Changes to a minibinder against a hemerythrin-like domain-containing protein

The target was a hemerythrin-like domain-containing protein from Alphaproteobacteria.

Target sequence: MTSTIAGTIDGKVVWSDDMSVGCSALDDDHKILIQALNDFIEALENDEGVFVTDGIFMVLLDYTNFHFAREEAIMKACGYAGFEDHVKTHGELKEQLMDARTRYMRNPSPDLEDEIRDFLLSWLQSHILVRDMDYKGRVAASGQDLDSILANI

Starting binder sequence: ISEEELFRPSPENNELAIRRIREALERGDEGEALRLFGRLSKSLPPKAAFDARREILAIYREVEAAQ

Predicted structure:
């Protein structure tokens, strides 16, 4: 596949199968997060105002929390050695995302929108490309019933 | 139908909520549309809230194009 992993192509993230972490449920979460980010970028490009941008931001924040919980459950159940560091990274990313939304809602402006777009692009690329790929081998090798693990959270 | 009942999740109530959001957007009341979407989003599981958001985005663009 020639799609750019982590690449910003015209300012948007493009999913490629090289981004798969070996779990279709988590891959689907990543596709949803990518789509939400791209929807946000498109909304900014179209100057669609706070109705659209905050609506997308709220869904992105809520889905991130949902996804991180599922990811942590799988990493723990599979015995991924980097679990504790990954959970710490999740906490930092959630805090940064919440702070970005609070700043945006307090004083929306074109300069802040550009800053938030760049932050979200970097945030999603860093999570998907670097951090999540680290657990792929362990998840693939574990033999765990991933669907059962996700059903219990 | 009261707002309390409207935001009790069901396929029928979700469709009614989205219709009210469309109606608010059609009359230019983005504040009411945002308020209704906020309540709908809180009532839905995260995947369903994401799907509803994309539907509402499509509605917004359709309404803007007709203006």
């Amino acid at each position: 596949m020639t799609s750019t992993i982590a690449g910003t192509i015209d300012g948007k993230v493009v999913w490629s199968d090289d981004m798969s972490v070996g779990c279709s449920a988590l891959d689907d979460d990543h596709k949803i997060l990518i789509q939400a980010l791209n929807d946000f970028i498109e909304a900014l490009e179209n100057d669609e105002g706070v109705f659209v941008t905050d609506g997308i931001f709220m869904v992105l924040l809520d889905y991130t929390n949902f996804h991180f919980a599922r990811e942590e459950a799988i990493m723990k159940a599979c015995g991924y050695a980097g679990f504790e560091d990954h959970v710490k990274t999740h906490g930092e990313l959630k805090e940064q995302l919440m702070d970005a939304r609070t700043r945006y809602m307090r004083n929306p402006s074109p300069d802040l929108e550009d800053e938030i777009r760049d932050f979200l692009l970097s945030w999603l690329q860093s999570h998907i490309l670097v951090r999540d790929m680290d657990y792929k081998g362990r998840v693939a090798a574990s033999g765990q019933d991933l669907d059962s693990i996700l059903a219990n959270i | 139908i009261s707002e309390e009942e409207l935001f009790r999740p069901s396929p029928e109530n979700n469709e009614l909520a989205i219709r009210r959001i469309r109606e608010a957007l059609e009359r230019g009341d983005e504040g009411e549309a945002l308020r209704l979407f906020g309540r709908l989003s809180k009532s839905l599981p995260p995947k369903a809230a994401f799907d509803a958001r994309r539907e509402i985005l499509a509605i917004y663009r359709e309404v803007e194009a007709a203006q």

All complexes were modeled, and the binding outcomes drawn from them were predictions, not measurements.

1. The starting binder, the first template, received proline in place of Ser41, arginine in place of Lys47, lysine in place of Arg54 and alanine in place of Leu57. On the target, Ser41 had grazed Val59 and Asp62, Lys47 had touched Ile32, Arg54 had salt-bridged Asp39, and Leu57 had met Val52. The changes were predicted to be very harmful. No reliable pose emerged, though proline may have disrupted the binder's third helix.

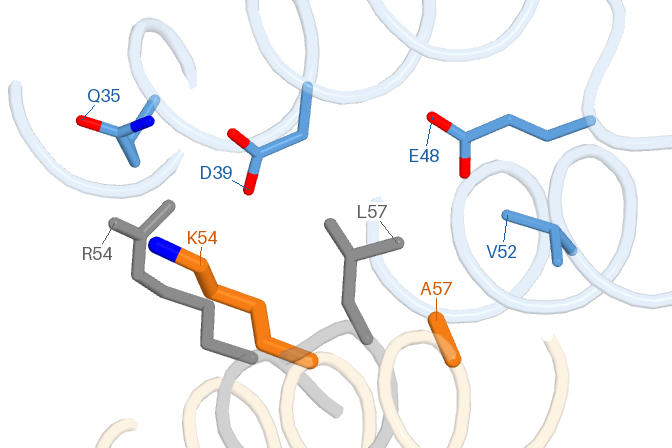
Alanine in place of Leu57 and lysine in place of Arg54 (old gray, new orange), with target Gln35, Asp39, Glu48 and Val52 (blue). The close-ups each come from a single predicted structure, whose polar contacts are dashed; the text goes by what most predictions agree on, which may be fewer bonds.

2. Isoleucine went in place of both Phe50, which had rested against target Ile32, Gln35, Ala36 and Val59, and Arg61, which had paired with target Glu48. A weaker binder was expected. Its placement was uncertain, but losing an aromatic ring and a charge pair could have contributed.

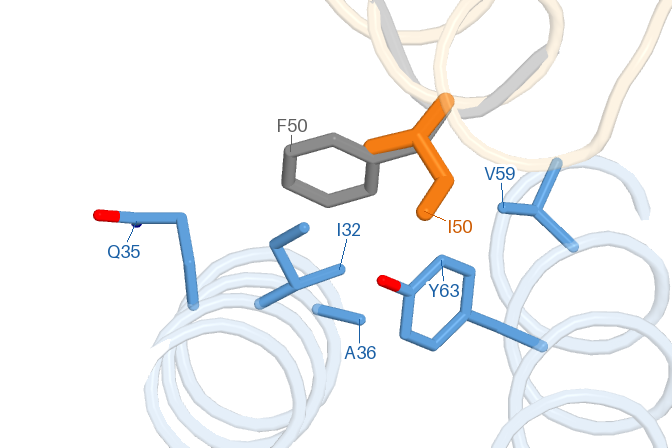
Isoleucine in place of Phe50, overlaid on the template's pose, near target Ile32, Gln35, Ala36 and Val59.

3. This design had phenylalanine in place of Leu34, leucine in place of Phe50, valine in place of Tyr60 and tyrosine in place of Arg61. Leu34 and Tyr60 had touched target Phe51, Phe50 the patch around target Ile32, and Arg61 target Glu48. Prediction rated the set very harmful. Without a dependable pose, the cause remained unclear.

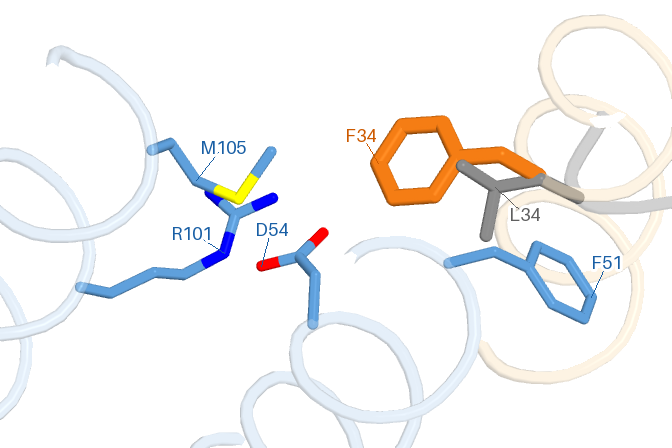
Phenylalanine in place of Leu34, near target Phe51, Asp54 and Met105.

4. Valine went in place of Ser41, which had brushed target Val59 and Asp62, and arginine in place of Leu57, which had contacted target Val52. The design was expected to be a much stronger binder and became the template. Val41 settled against target Asp62, while Arg57 kept the Val52 contact and salt-bridged target Glu42 and Glu48. Arginine's hydrocarbon stem and positive tip probably suited this nonpolar spot edged with acids.

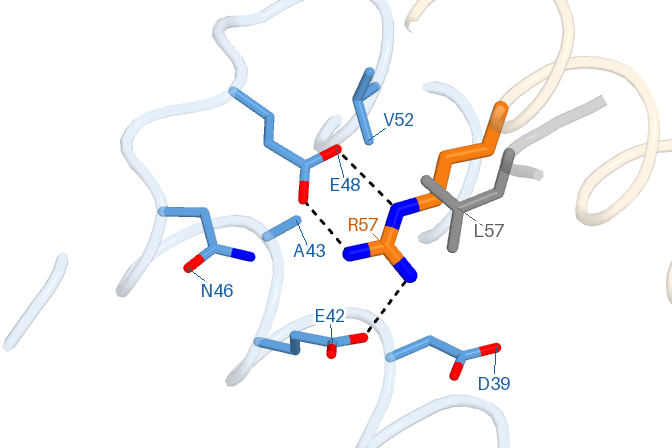
Arginine in place of Leu57, near target Asp39, Glu42, Glu48 and Val52.

5. Next came lysine in place of Ala33, which had touched target Phe51, and alanine in place of Arg54, the partner of target Asp39. Together they were predicted to be very harmful. Lys33 still met Phe51, but Ala54 made no lasting contact. The lost salt bridge or crowding beside the ring may have been responsible.

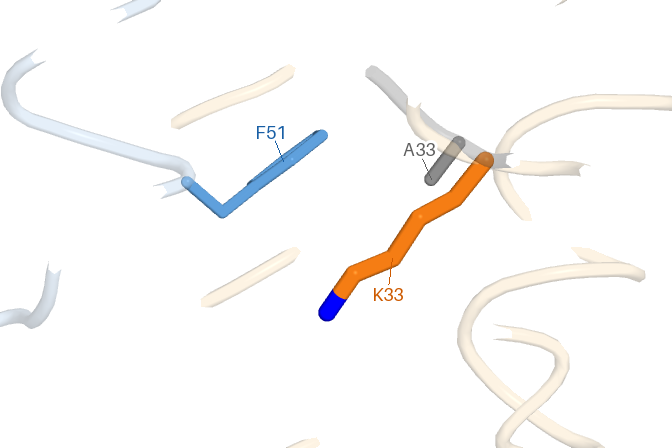
Lysine in place of Ala33, beside target Phe51.

6. Histidine was put in place of Leu25, a neighbor of target Phe51, and asparagine in place of Phe37, which had covered target Gly55, Met58 and Val59. The result was expected to be a weaker binder. His25 had no stable contact and Asn37 reached only Phe51, suggesting that polar groups covered this nonpolar surface poorly.

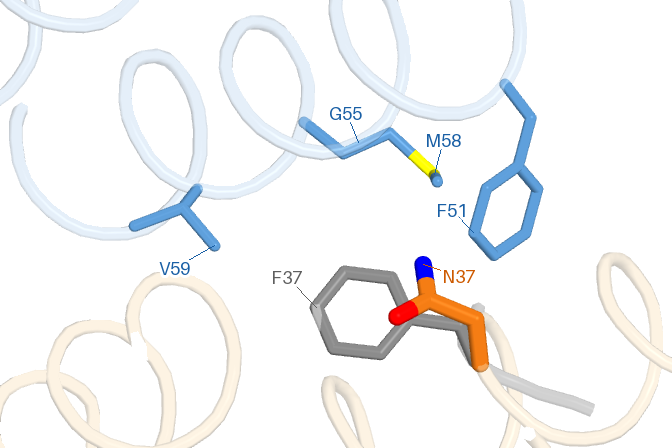
Asparagine in place of Phe37, near target Phe51, Gly55, Met58 and Val59.

7. Glycine in place of Ala33 and leucine in place of Ile56 altered two binder residues touching target Phe51. The pair was predicted to be very helpful and entered the template. Gly33 only skimmed the ring, Leu56 touched it and target Gly55, and binder Ile21 now reached it too. Phe51 may have gained room to nestle among the binder's helices.

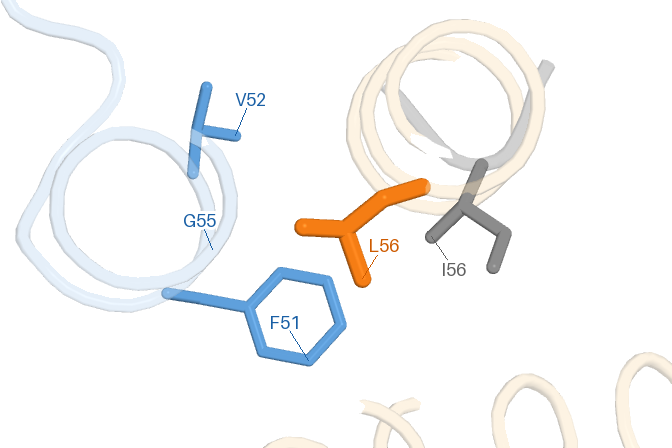
Leucine in place of binder Ile56, near target Phe51, Val52 and Gly55.

8. The changes were alanine in place of Val41, tyrosine in place of Phe50, methionine in place of Leu56 and phenylalanine in place of Ile59. On the target, Val41 had met Asp62, Phe50 the Ile32 patch, and the other two Phe51. A much weaker binder was expected. Tyr50 hydrogen-bonded to target Asp39, binder Arg53 lost its salt bridge there, and Phe59 made no steady contact. Competition for Asp39 and looser packing were possible causes.

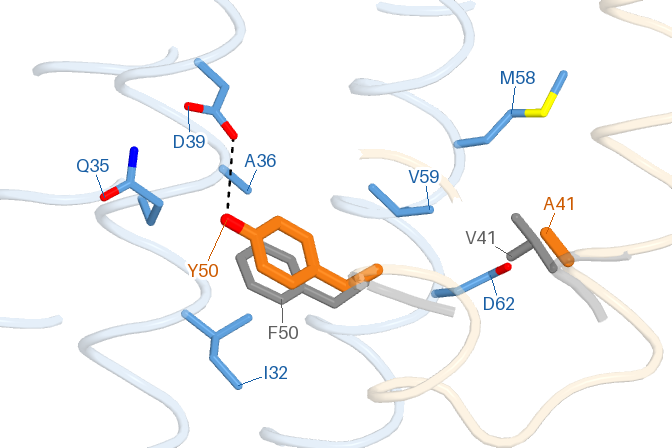
Tyrosine in place of Phe50 and alanine in place of Val41, near target Ile32, Asp39 and Asp62.

9. Isoleucine went in place of Leu34, which had touched target Phe51, Asp54 and Met58, and leucine in place of Arg57, by now paired with target Asp39, Glu42 and Glu48. This was predicted to be very harmful. Ile34 met target Val50 and Phe51, while Leu57 retained only target Val52. The missing salt bridges likely mattered, consistent with design 4.

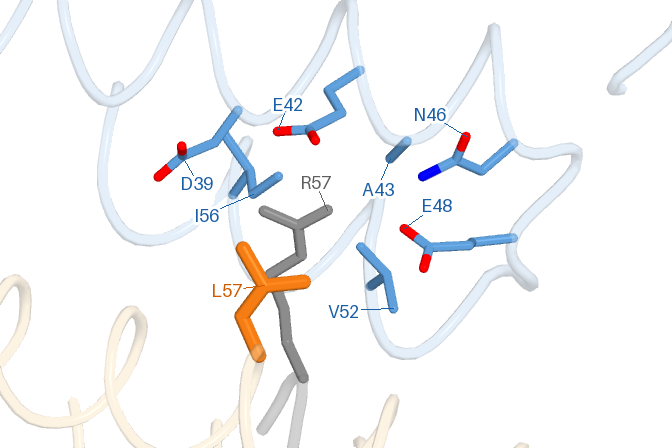
Leucine in place of Arg57, near target Asp39, Glu42, Glu48 and Val52.

10. This design carried tyrosine in place of Phe37, asparagine in place of Phe50, methionine in place of Leu56 and phenylalanine in place of Arg57. Phe37 and Phe50 had shared target Val59, Leu56 had touched target Phe51, and Arg57 had engaged the acidic cluster. It was expected to be a far weaker binder. The pose shifted, Asn50 kept only target Ile32, and several contacts with Phe51 vanished, perhaps because aromatic and charged anchors were removed together.

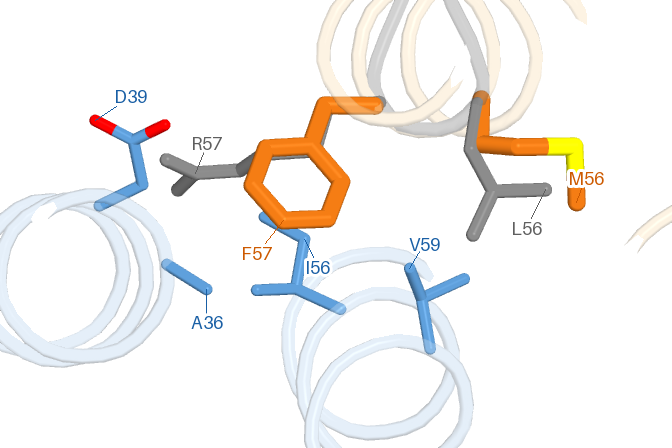
Phenylalanine in place of Arg57 and methionine in place of Leu56, with the template overlaid on the new pose, near target Ala36, Asp39, Ile56 and Val59.

11. The template received tyrosine in place of Val41, lysine in place of Arg53, alanine in place of Tyr60 and phenylalanine in place of Arg61. Val41 had contacted target Asp62, Arg53 target Asp39, and the last two target Glu48. The combination was predicted to be very harmful. Tyr41 and Lys53 broadened their contacts, but Ala60 kept only target Phe51 and Phe61 disengaged. Releasing Glu48 may have outweighed the gains.

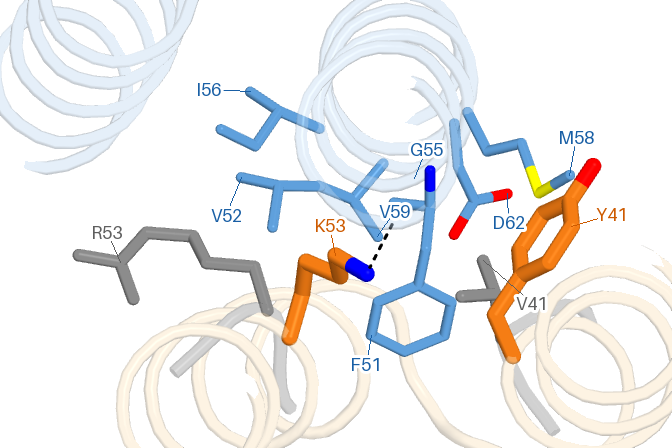
Lysine in place of Arg53 and tyrosine in place of Val41, near target Phe51, Met58, Val59 and Asp62.

12. Methionine went in place of Ile1 and Arg53, and serine in place of Val41 and Ala49. Ile1 had lacked a steady partner, Arg53 had salt-bridged target Asp39, Val41 had touched target Asp62, and Ala49 had grazed target Val59 and Asp62. Expected to be a stronger binder, this design became the template. The serines made only glancing contact, whereas Met53 lay against target Phe51, Val52, Gly55, Ile56 and Val59, a nonpolar surface that plausibly suited its flexible chain.

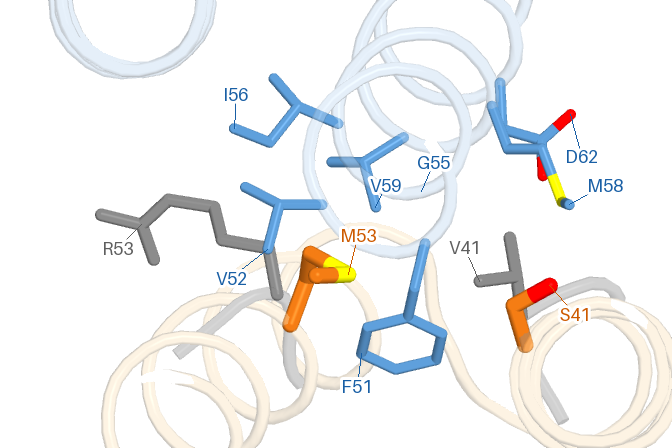
Methionine in place of Arg53 and serine in place of Val41, near target Phe51, Ile56, Val59 and Asp62.

13. Glutamine was put in place of Glu30, which had hydrogen-bonded to the target backbone at Val50 and Phe51, and arginine in place of Met53 on that nonpolar surface. A much weaker binder was expected. Gln30 lost the Val50 bond, and Arg53 kept most of methionine's contacts but not target Val52. A charge in these oily surroundings may have been costly.

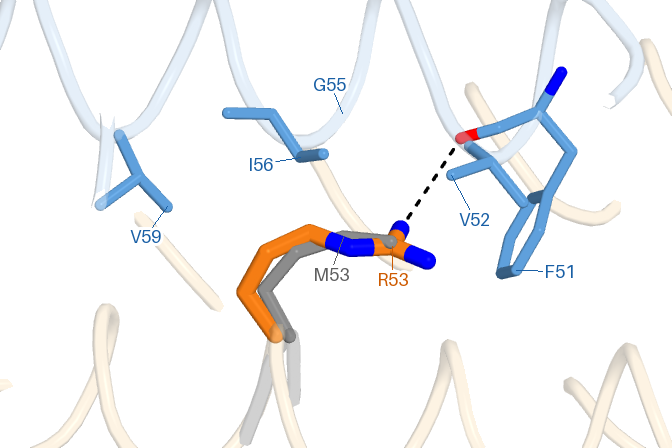
Arginine in place of Met53, near target Phe51, Val52, Ile56 and Val59.

14. Aspartate went in place of Glu30, which had touched target Gly49, Val50 and Phe51, and alanine in place of Ser41, which had skimmed target Asp62. The changes were predicted to be harmless but no improvement, so the template stayed. Asp30 still touched Phe51 but lost the backbone hydrogen bonds, suggesting that they were dispensable.

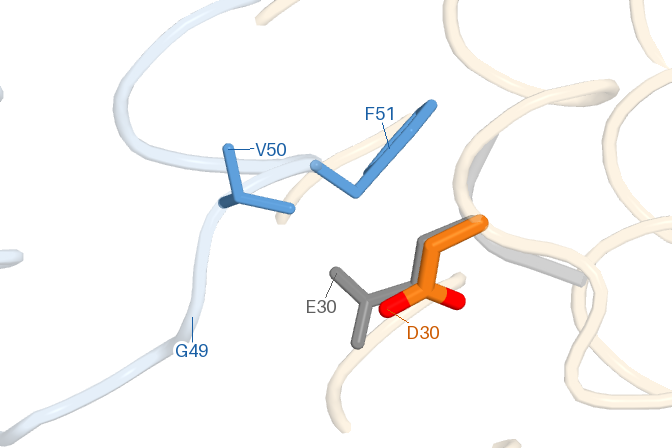
Aspartate in place of Glu30, near target Gly49, Val50 and Phe51.

15. This design had phenylalanine in place of Leu34, isoleucine in place of Pro46, tyrosine in place of Phe50 and valine in place of Met53. Their target partners had included Met58, Tyr63, Ile32 and Phe51, respectively. The set was predicted to be very harmful. Tyr50 added hydrogen bonds, but Phe34 lost target Val50 and Met58, and Val53 lost target Phe51 and Val52. The new bonds apparently could not offset the lost packing.

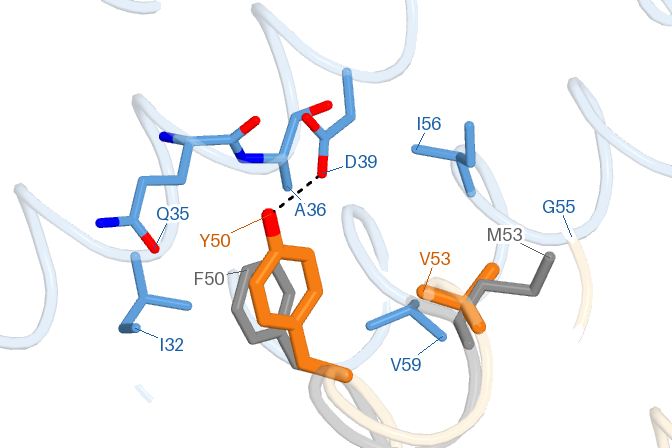
Tyrosine in place of Phe50 and valine in place of Met53, near target Gln35, Asp39, Ile56 and Val59.

16. Valine went in place of Leu34, which had touched target Val50, Phe51, Asp54 and Met58, and threonine in place of Met53, which had stretched from target Phe51 to Val59. The design was expected to be a far weaker binder. On the target, Val34 kept only Phe51, and Thr53 only Ile56 and Val59. These side chains were probably too short.

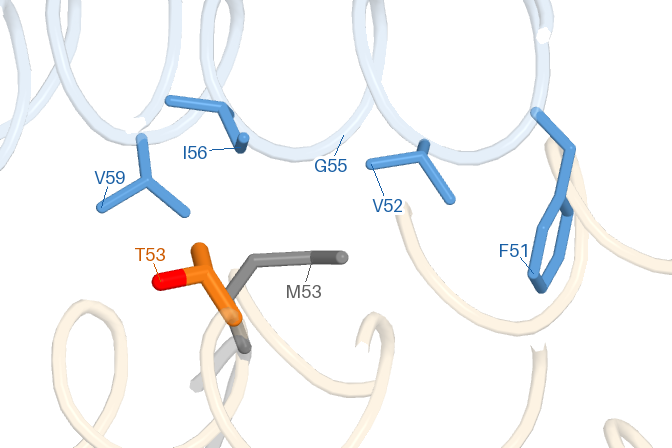
Threonine in place of Met53, near target Phe51, Val52, Ile56 and Val59.

Design 12 was the best overall and was expected to be a much stronger binder than the start. It carried forward Met1, Gly33, Ser49, Met53, Leu56 and Arg57, with position 41 back to serine.

Final binder sequence: MSEEELFRPSPENNELAIRRIREALERGDEGEGLRLFGRLSKSLPPKASFDAMRELRAIYREVEAAQ

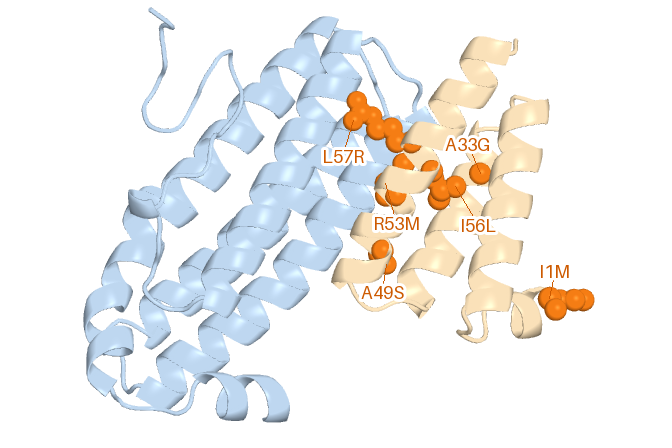
The final complex, with the target pale blue, the binder pale orange and side chains differing from the start as orange spheres.

Because changes always came in groups, individual preferences remained inferences. The predictions favored enclosing target Phe51 with binder Ile21, Leu25, Leu34, Leu56 and Tyr60, with a tiny residue at position 33. They also favored a long nonpolar side chain at binder position 53, phenylalanines at 37 and 50 against target Val59, and arginines at 54, 57 and 61 facing target Asp39, Glu42 and Glu48. They disfavored designs that removed those arginines, put polar groups at binder positions 37 or 50, or placed beta-branched residues at 34 or 53.